Interviewer: The target is thioredoxin: MQIDELSFDTEVLQSHQLVLVDFWAPWCGPCRMIAPILDEIAQELDIKVVKLNTDENPNLATEYGIRSIPTLMLFKKGQRLDTVIGAVPKSTLMNTIEKYL

The starting design is a 93-residue minibinder: GGFIMEEIREVLKEVFSDLKKGEENEELFKKLEKLIKEYGFDKAKVSYDEKDNILDINLGKYKNGEIVEFVYIFLPQEEEDVEELLDLLEKLQ

Folding the sequences together gives this model.
């Protein structure tokens, strides 16, 4: 699910689910490699996965201090819980996410 | 690795100094790539987007037989970002 600066509050901060935010960009090879892994995780766990294109949403990228991509942030009830830097193995993402389910 | 990490810091500062003057130094880019690989990374590619004035470092490291990859982004006008990258390199080692 693609989101932007206008929908971030509704889709992430106001969500009742655990939300994984994928900060990415089209030119980023590692970002494209992790995308199908995120789709698998969304099917396997009770988690909402959203994608934020940092090229199109520079104010949010700056607000959350995004200096590397992909960056994956976990939110629940409007609170930032955890951050994962880089295209890591699926098992690493699963272990991180499961801490907050 | 502390000696190599200090060399990475100094080369990054030199790259930023050159870019602030409008100068690209491909030899320094290659030196930086080599130092990062010597530090223990498996992939390192330094690229400069002159149009947007953005320095990108594409990095990859194998951990337990799997590769972790990312792109670190620098705006050459903001020198303080050097230490954040160095901390990340150390944590991923």
């Amino acid at each position: 699910m693609q989101i932007d600066e206008l929908s971030f509050d509704t889709e992430v901060l106001q969500s009742h689910q655990l939300v994984l935010v994928d900060f990415w960009a089209p030119w980023c090879g590692p970002c494209r490699m992790i995308a199908p892994i995120l789709d698998e995780i969304a099917q396997e766990l009770d988690i909402k996965v959203v994608k934020l294109n940092t090229d199109e949403n520079p104010n949010l990228a700056t607000e959350y201090g995004i200096r590397s991509i992909p960056t994956l942030m976990l939110f629940k009830k409007g609170q930032r819980l955890d951050t994962v830097i880089g295209a890591v193995p699926k098992s690493t993402l699963m272990n991180t996410i499961e801490k907050y389910l | 690795g502390g000696f190599i990490m200090e060399e990475i810091r100094e080369v990054l500062k030199e790259v930023f100094s050159d870019l602030k003057k409008g100068e690209e130094n491909e030899e320094l880019f290659k030196k930086l790539e080599k130092l990062i690989k010597e530090y223990g990374f498996d992939k390192a590619k330094v690229s400069y987007d002159e149009k947007d004035n953005i320095l990108d470092i594409n990095l990859g490291k194998y951990k337990n037989g799997e590769i972790v990859e990312f792109v670190y982004i620098f705006l050459p006008q903001e020198e303080e970002d050097v230490e954040e990258l160095l901390d990340l390199l150390e944590k991923l080692q």

Where do they meet?

Designer: The binder's third strand makes backbone hydrogen bonds to target loop residues R67, I69 and A87. Its side chains lie against the target's W27 and P30, while binder E78, D81 and E84 form salt bridges with R67. All structures and outcomes here are computed predictions, untested by experiment.

Interviewer: The first candidate has V71A and L88G. Binder V71 touches target W27 and P30, and L88, in the third helix, grazes target I85. What happens?

Designer: It scores below the start, which remains our reference. No reliable pose emerges. Lost packing or a helix loosened by glycine could be responsible.

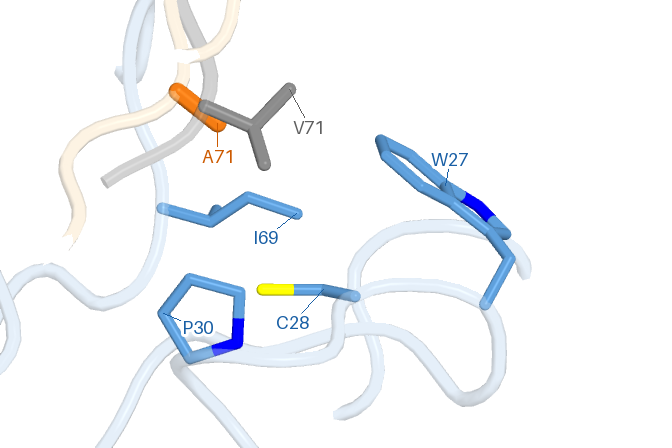
V71A laid onto the earlier pose, with the old side chain gray, the new one orange, and target W27, P30 and I69 blue. Each close-up shows one of several predicted models, with close polar atoms joined by dashes; the description keeps to bonds found in a majority of the models.

Interviewer: And V71Y alone, at that same contact with W27 and P30?

Designer: Computed binding goes down. The pose is again uncertain, so crowding by the larger ring is only a guess.

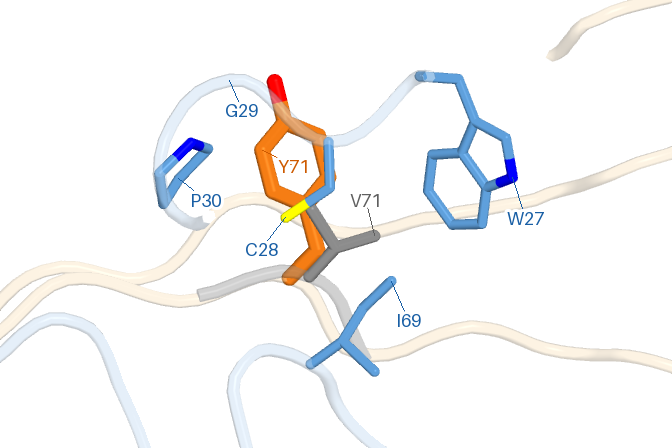
V71Y with target W27, P30 and I69.

Interviewer: What about E69L? This third-strand glutamate touches target P30 and makes a backbone hydrogen bond with A87.

Designer: It scores far above the start and becomes the reference. The leucine only brushes target residues I85 to V88, but the pose shifts. Binder F70 takes over the A87 bond and settles against target P30 and M33, while binder E66, V68 and V71 lose their respective contacts with P89, V88 and W27. The gain probably reflects the strand's new alignment more than leucine's own contacts.

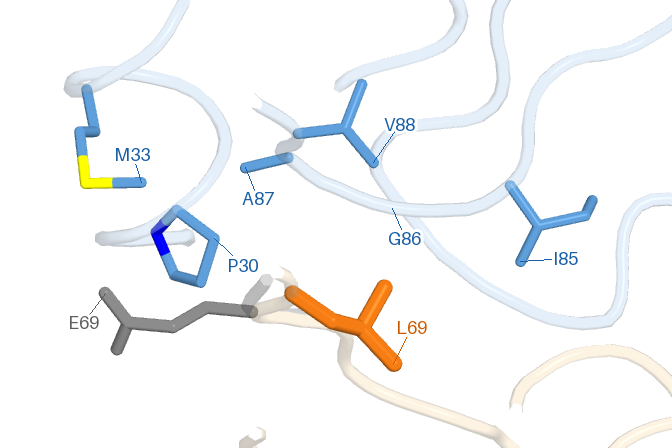
E69L with target P30, M33 and I85 to V88.

Interviewer: Take Y72N with E84I. Binder Y72 now touches target W27, C28 and P30 and bonds to the I69 backbone. E84, in the third helix, pairs with target R67.

Designer: Computed binding goes up sharply, and both swaps are kept. N72 retains those contacts except C28, and I84 rests against R67. A smaller residue may fit better beside W27, and isoleucine may suit arginine's hydrocarbon stem, but their contributions aren't separated here.

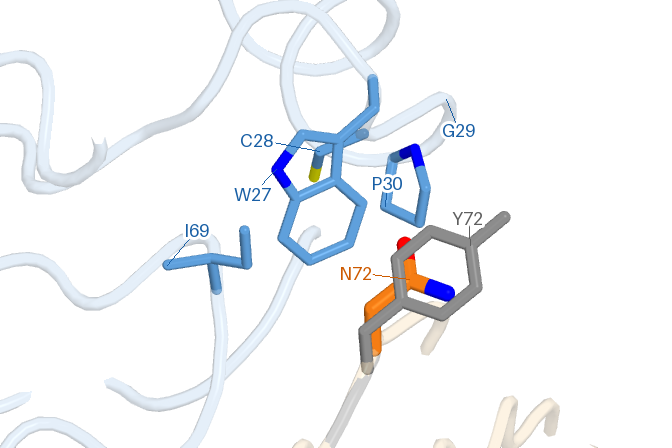
Y72N with target W27, C28, P30 and I69.

Interviewer: How about D52R in a loop and I54Q in the second strand? Neither old residue consistently touches the target.

Designer: The pair scores above the reference and replaces it. R52 lies against target W27 and forms a salt bridge with target D55. Q54 skims W27, and binder F74 gains contact with that ring too. Putting a positive charge near D55 plausibly helps, though either swap could contribute.

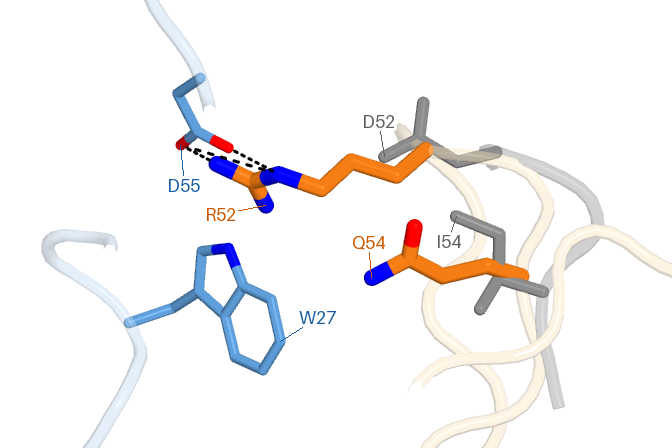
D52R and I54Q with target W27 and D55.

Interviewer: Next, L69M and V71D. Binder L69 brushes target I85 to V88, and V71 now sits against G86.

Designer: This candidate scores below the reference. M69 just reaches A87. D71 keeps G86 and hydrogen-bonds to target S68, while binder L88 gains contacts with R67, S68 and I85. The cost of partly burying a charge may outweigh those additions, but methionine could share the blame.

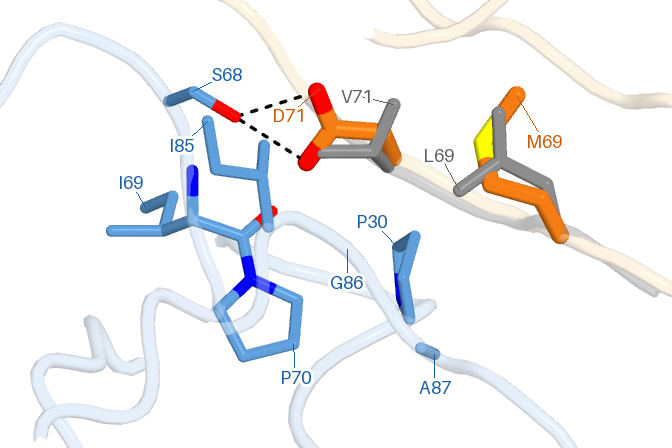
V71D and L69M with target S68, I85, G86 and A87.

Interviewer: What does D56I do, where a second-strand aspartate grazes target W27?

Designer: Computed binding holds about level, so the reference stays. Isoleucine makes fuller contact with W27, apparently to little benefit.

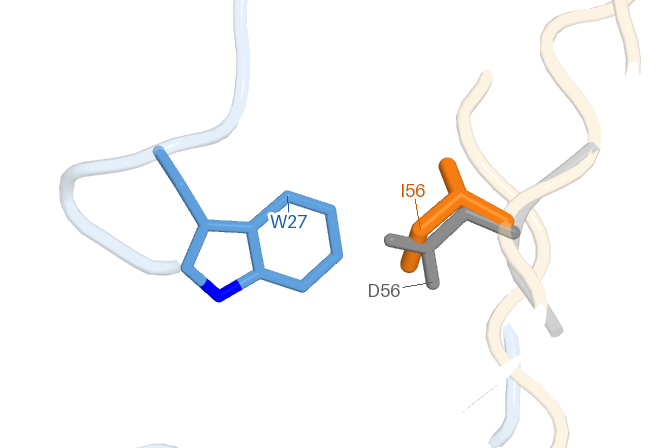
D56I with target W27.

Interviewer: And F74I? That third-strand ring touches target W27 and I66 through I69, with a backbone bond to R67.

Designer: It scores about the same, and F74 stays. Isoleucine keeps W27, I69 and the backbone bond, suggesting that the ring's wider reach is dispensable.

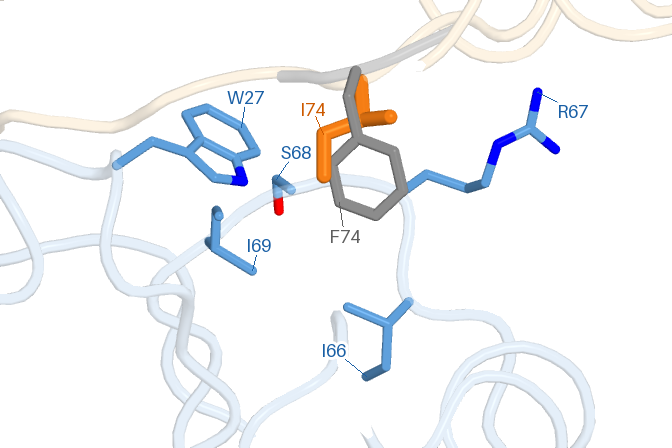
F74I with target W27 and I66 to I69.

Interviewer: Consider R52Y with D81L. Binder R52 meets target W27 and D55, and D81, in the third helix, forms a salt bridge with R67.

Designer: Computed binding goes down steeply. Y52 hydrogen-bonds to D55 but leaves W27, and L81 merely leans on R67. Both salt bridges vanish, as do binder E80's bridge to R67 and P76's contact with it. Lost charge pairing is the likely cause, though I can't apportion it between the swaps.

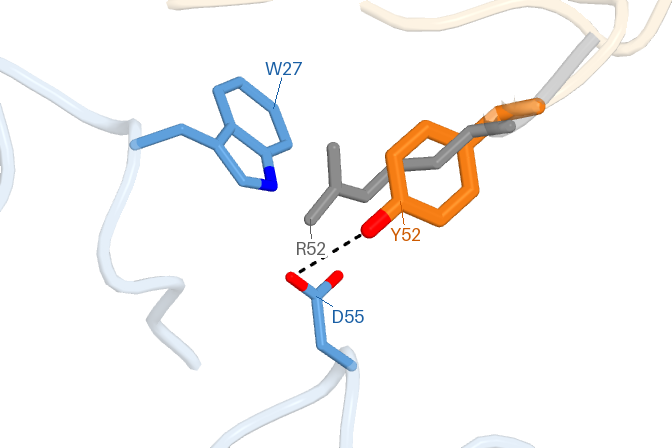
R52Y with target W27 and D55.

Interviewer: What of I84E and L88Y? Binder I84 rests on target R67, and L88 lightly touches R67 and I85.

Designer: Together they score below the reference. The restored glutamate touches R67 without a salt bridge. Y88 contacts R67, S68 and I85 and hydrogen-bonds to S68. An unpaired charge or the ring's bulk might offset that extra contact.

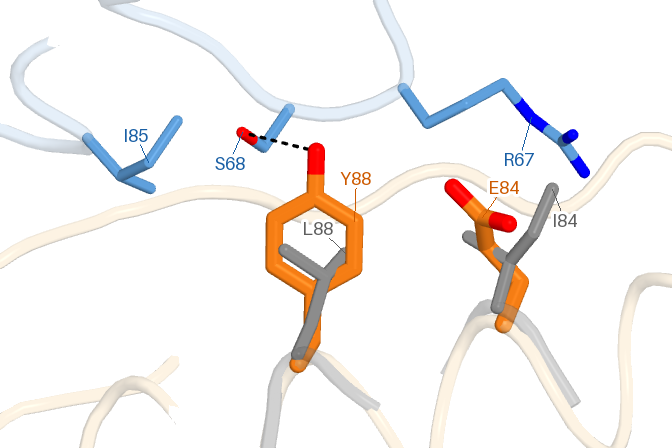
L88Y and I84E with target R67, S68 and I85.

Interviewer: Suppose two rings become valines, F70V and F74V. Binder F70 covers target P30 and M33, and F74 spans W27 and I66 to I69.

Designer: There is little change in computed binding, and neither swap is kept. V70 holds the same partners, V74 touches W27 and R67, and binder L69 gains contact with G86. Both backbone bonds survive, which may matter more than ring size.

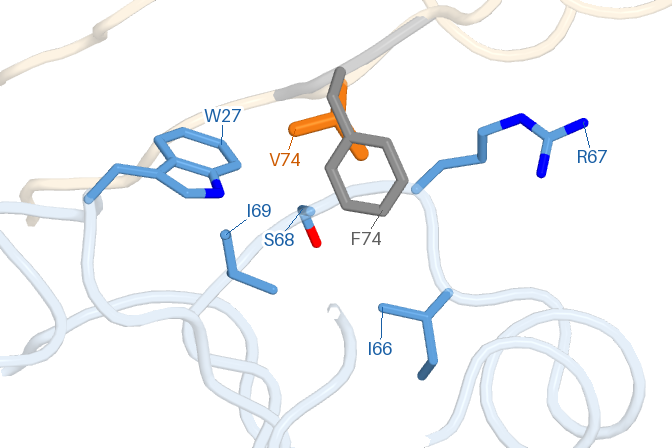
F74V with target W27 and I66 to I69.

Interviewer: And F70V with P76R? That loop proline lies against target R67.

Designer: The candidate roughly ties with the reference, which stands. V70 and L69 behave as before, and R76 sits near R67's like charge. Perhaps an arginine on a loop is mobile enough to ease the repulsion.

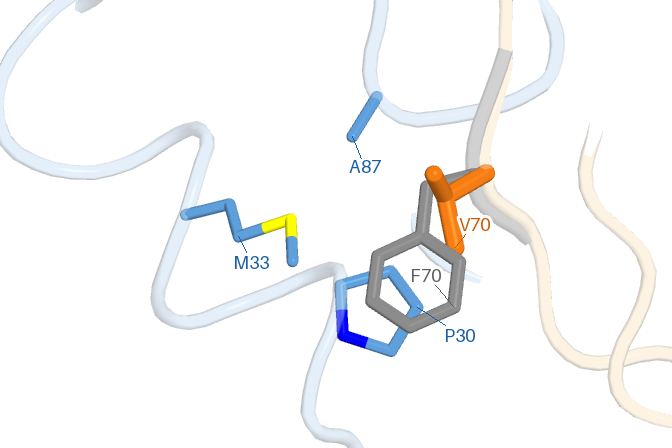
F70V with target P30, M33 and A87.

Interviewer: What about F70V by itself, over P30 and M33?

Designer: Again it scores about level, so F70 stays. Valine preserves both contacts and the A87 bond, and L69 gains G86. A smaller hydrophobic residue seems sufficient, and the comparison suggests that P76R has little effect.

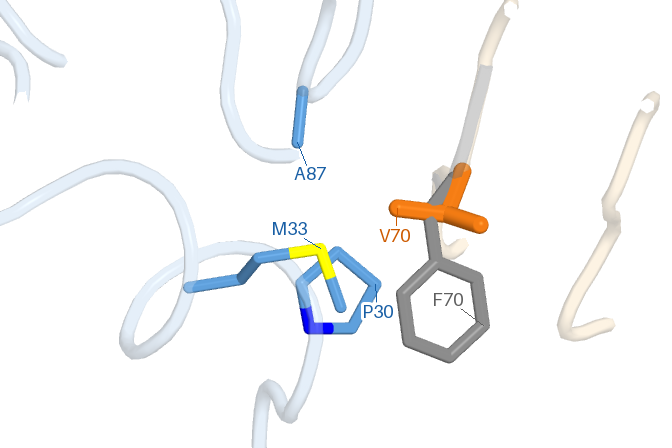
F70V with target P30, M33 and A87.

Interviewer: How does L92K fare? The leucine, in the third helix, rests against target I85.

Designer: Down goes computed binding, although lysine still touches I85 and adds a hydrogen bond to its backbone. That nonpolar target side chain probably suits leucine better than a charged neighbor.

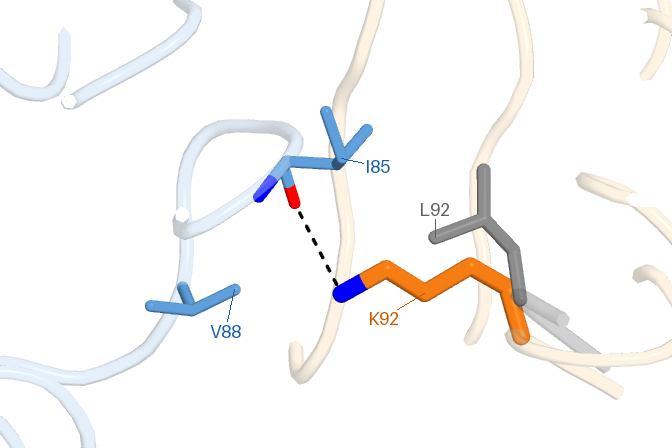
L92K with target I85 and V88.

Interviewer: And N58Y, where a second-strand asparagine just reaches target P30?

Designer: Computed binding is essentially unchanged, and the reference stays. Tyrosine finds no lasting target contact, which may explain it, though binder L69 gains G86.

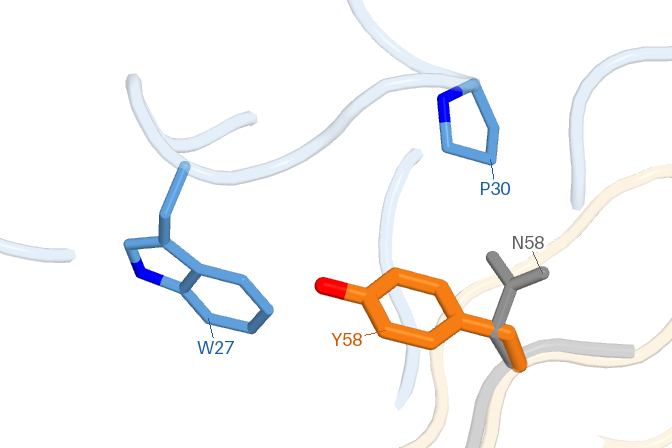
N58Y with target W27 and P30.

Interviewer: What about V71L and L88V? Binder V71 sits against target G86, and L88 grazes R67 and I85.

Designer: They score far below the reference. L71 makes only glancing contacts with target P30, S68, I69, I85 and G86, and V88 has no steady partner. Leucine may fit the strand less well than valine, and valine the helix less well than leucine, but neither swap is isolated.

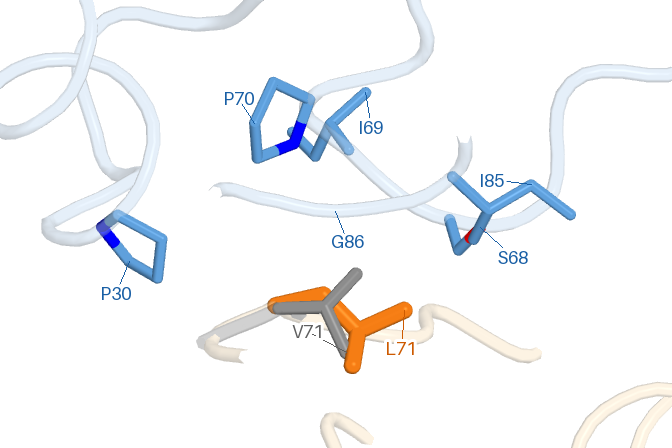
V71L with target P30, S68, I69, I85 and G86.

Interviewer: Which candidate ranks highest overall?

Designer: The one carrying D52R, I54Q, E69L, Y72N and E84I. It scores far above the start and has a confidently predicted interface: GGFIMEEIREVLKEVFSDLKKGEENEELFKKLEKLIKEYGFDKAKVSYDEKRNQLDINLGKYKNGEIVLFVNIFLPQEEEDVEILLDLLEKLQ

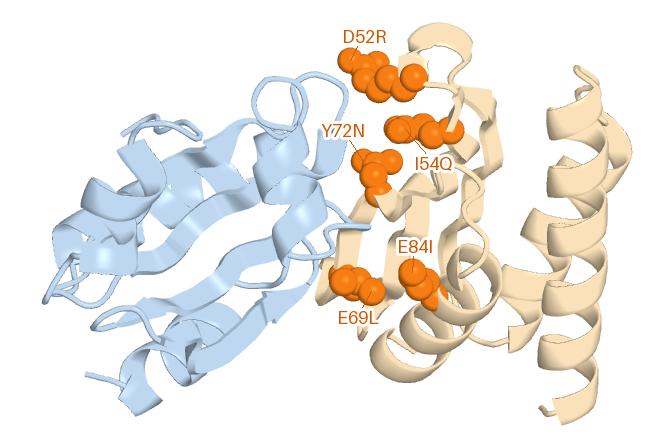
The final complex, with the target pale blue, the binder pale orange and side chains that differ from the start as orange spheres.

Interviewer: So what does this target want from a binder?

Designer: The predictions favor a strand whose positions 70, 72 and 74 make backbone bonds to target A87, I69 and R67. Positions 70 and 74 carry hydrophobic side chains, with valine serving about as well as phenylalanine, and asparagine fits at 72 beside W27 and P30. Valine is the choice at 71, since every candidate replacing it scores lower, though most include another swap.

Around that strand, they favor arginine at 52 facing target W27 and D55, acidic residues at 80 and 81 plus isoleucine at 84 around R67, and leucines at 88 and 92 near I85. They argue against giving up the salt bridges together, or placing aspartate at 71 or lysine at 92. An extra contact or hydrogen bond is no guarantee of better computed binding.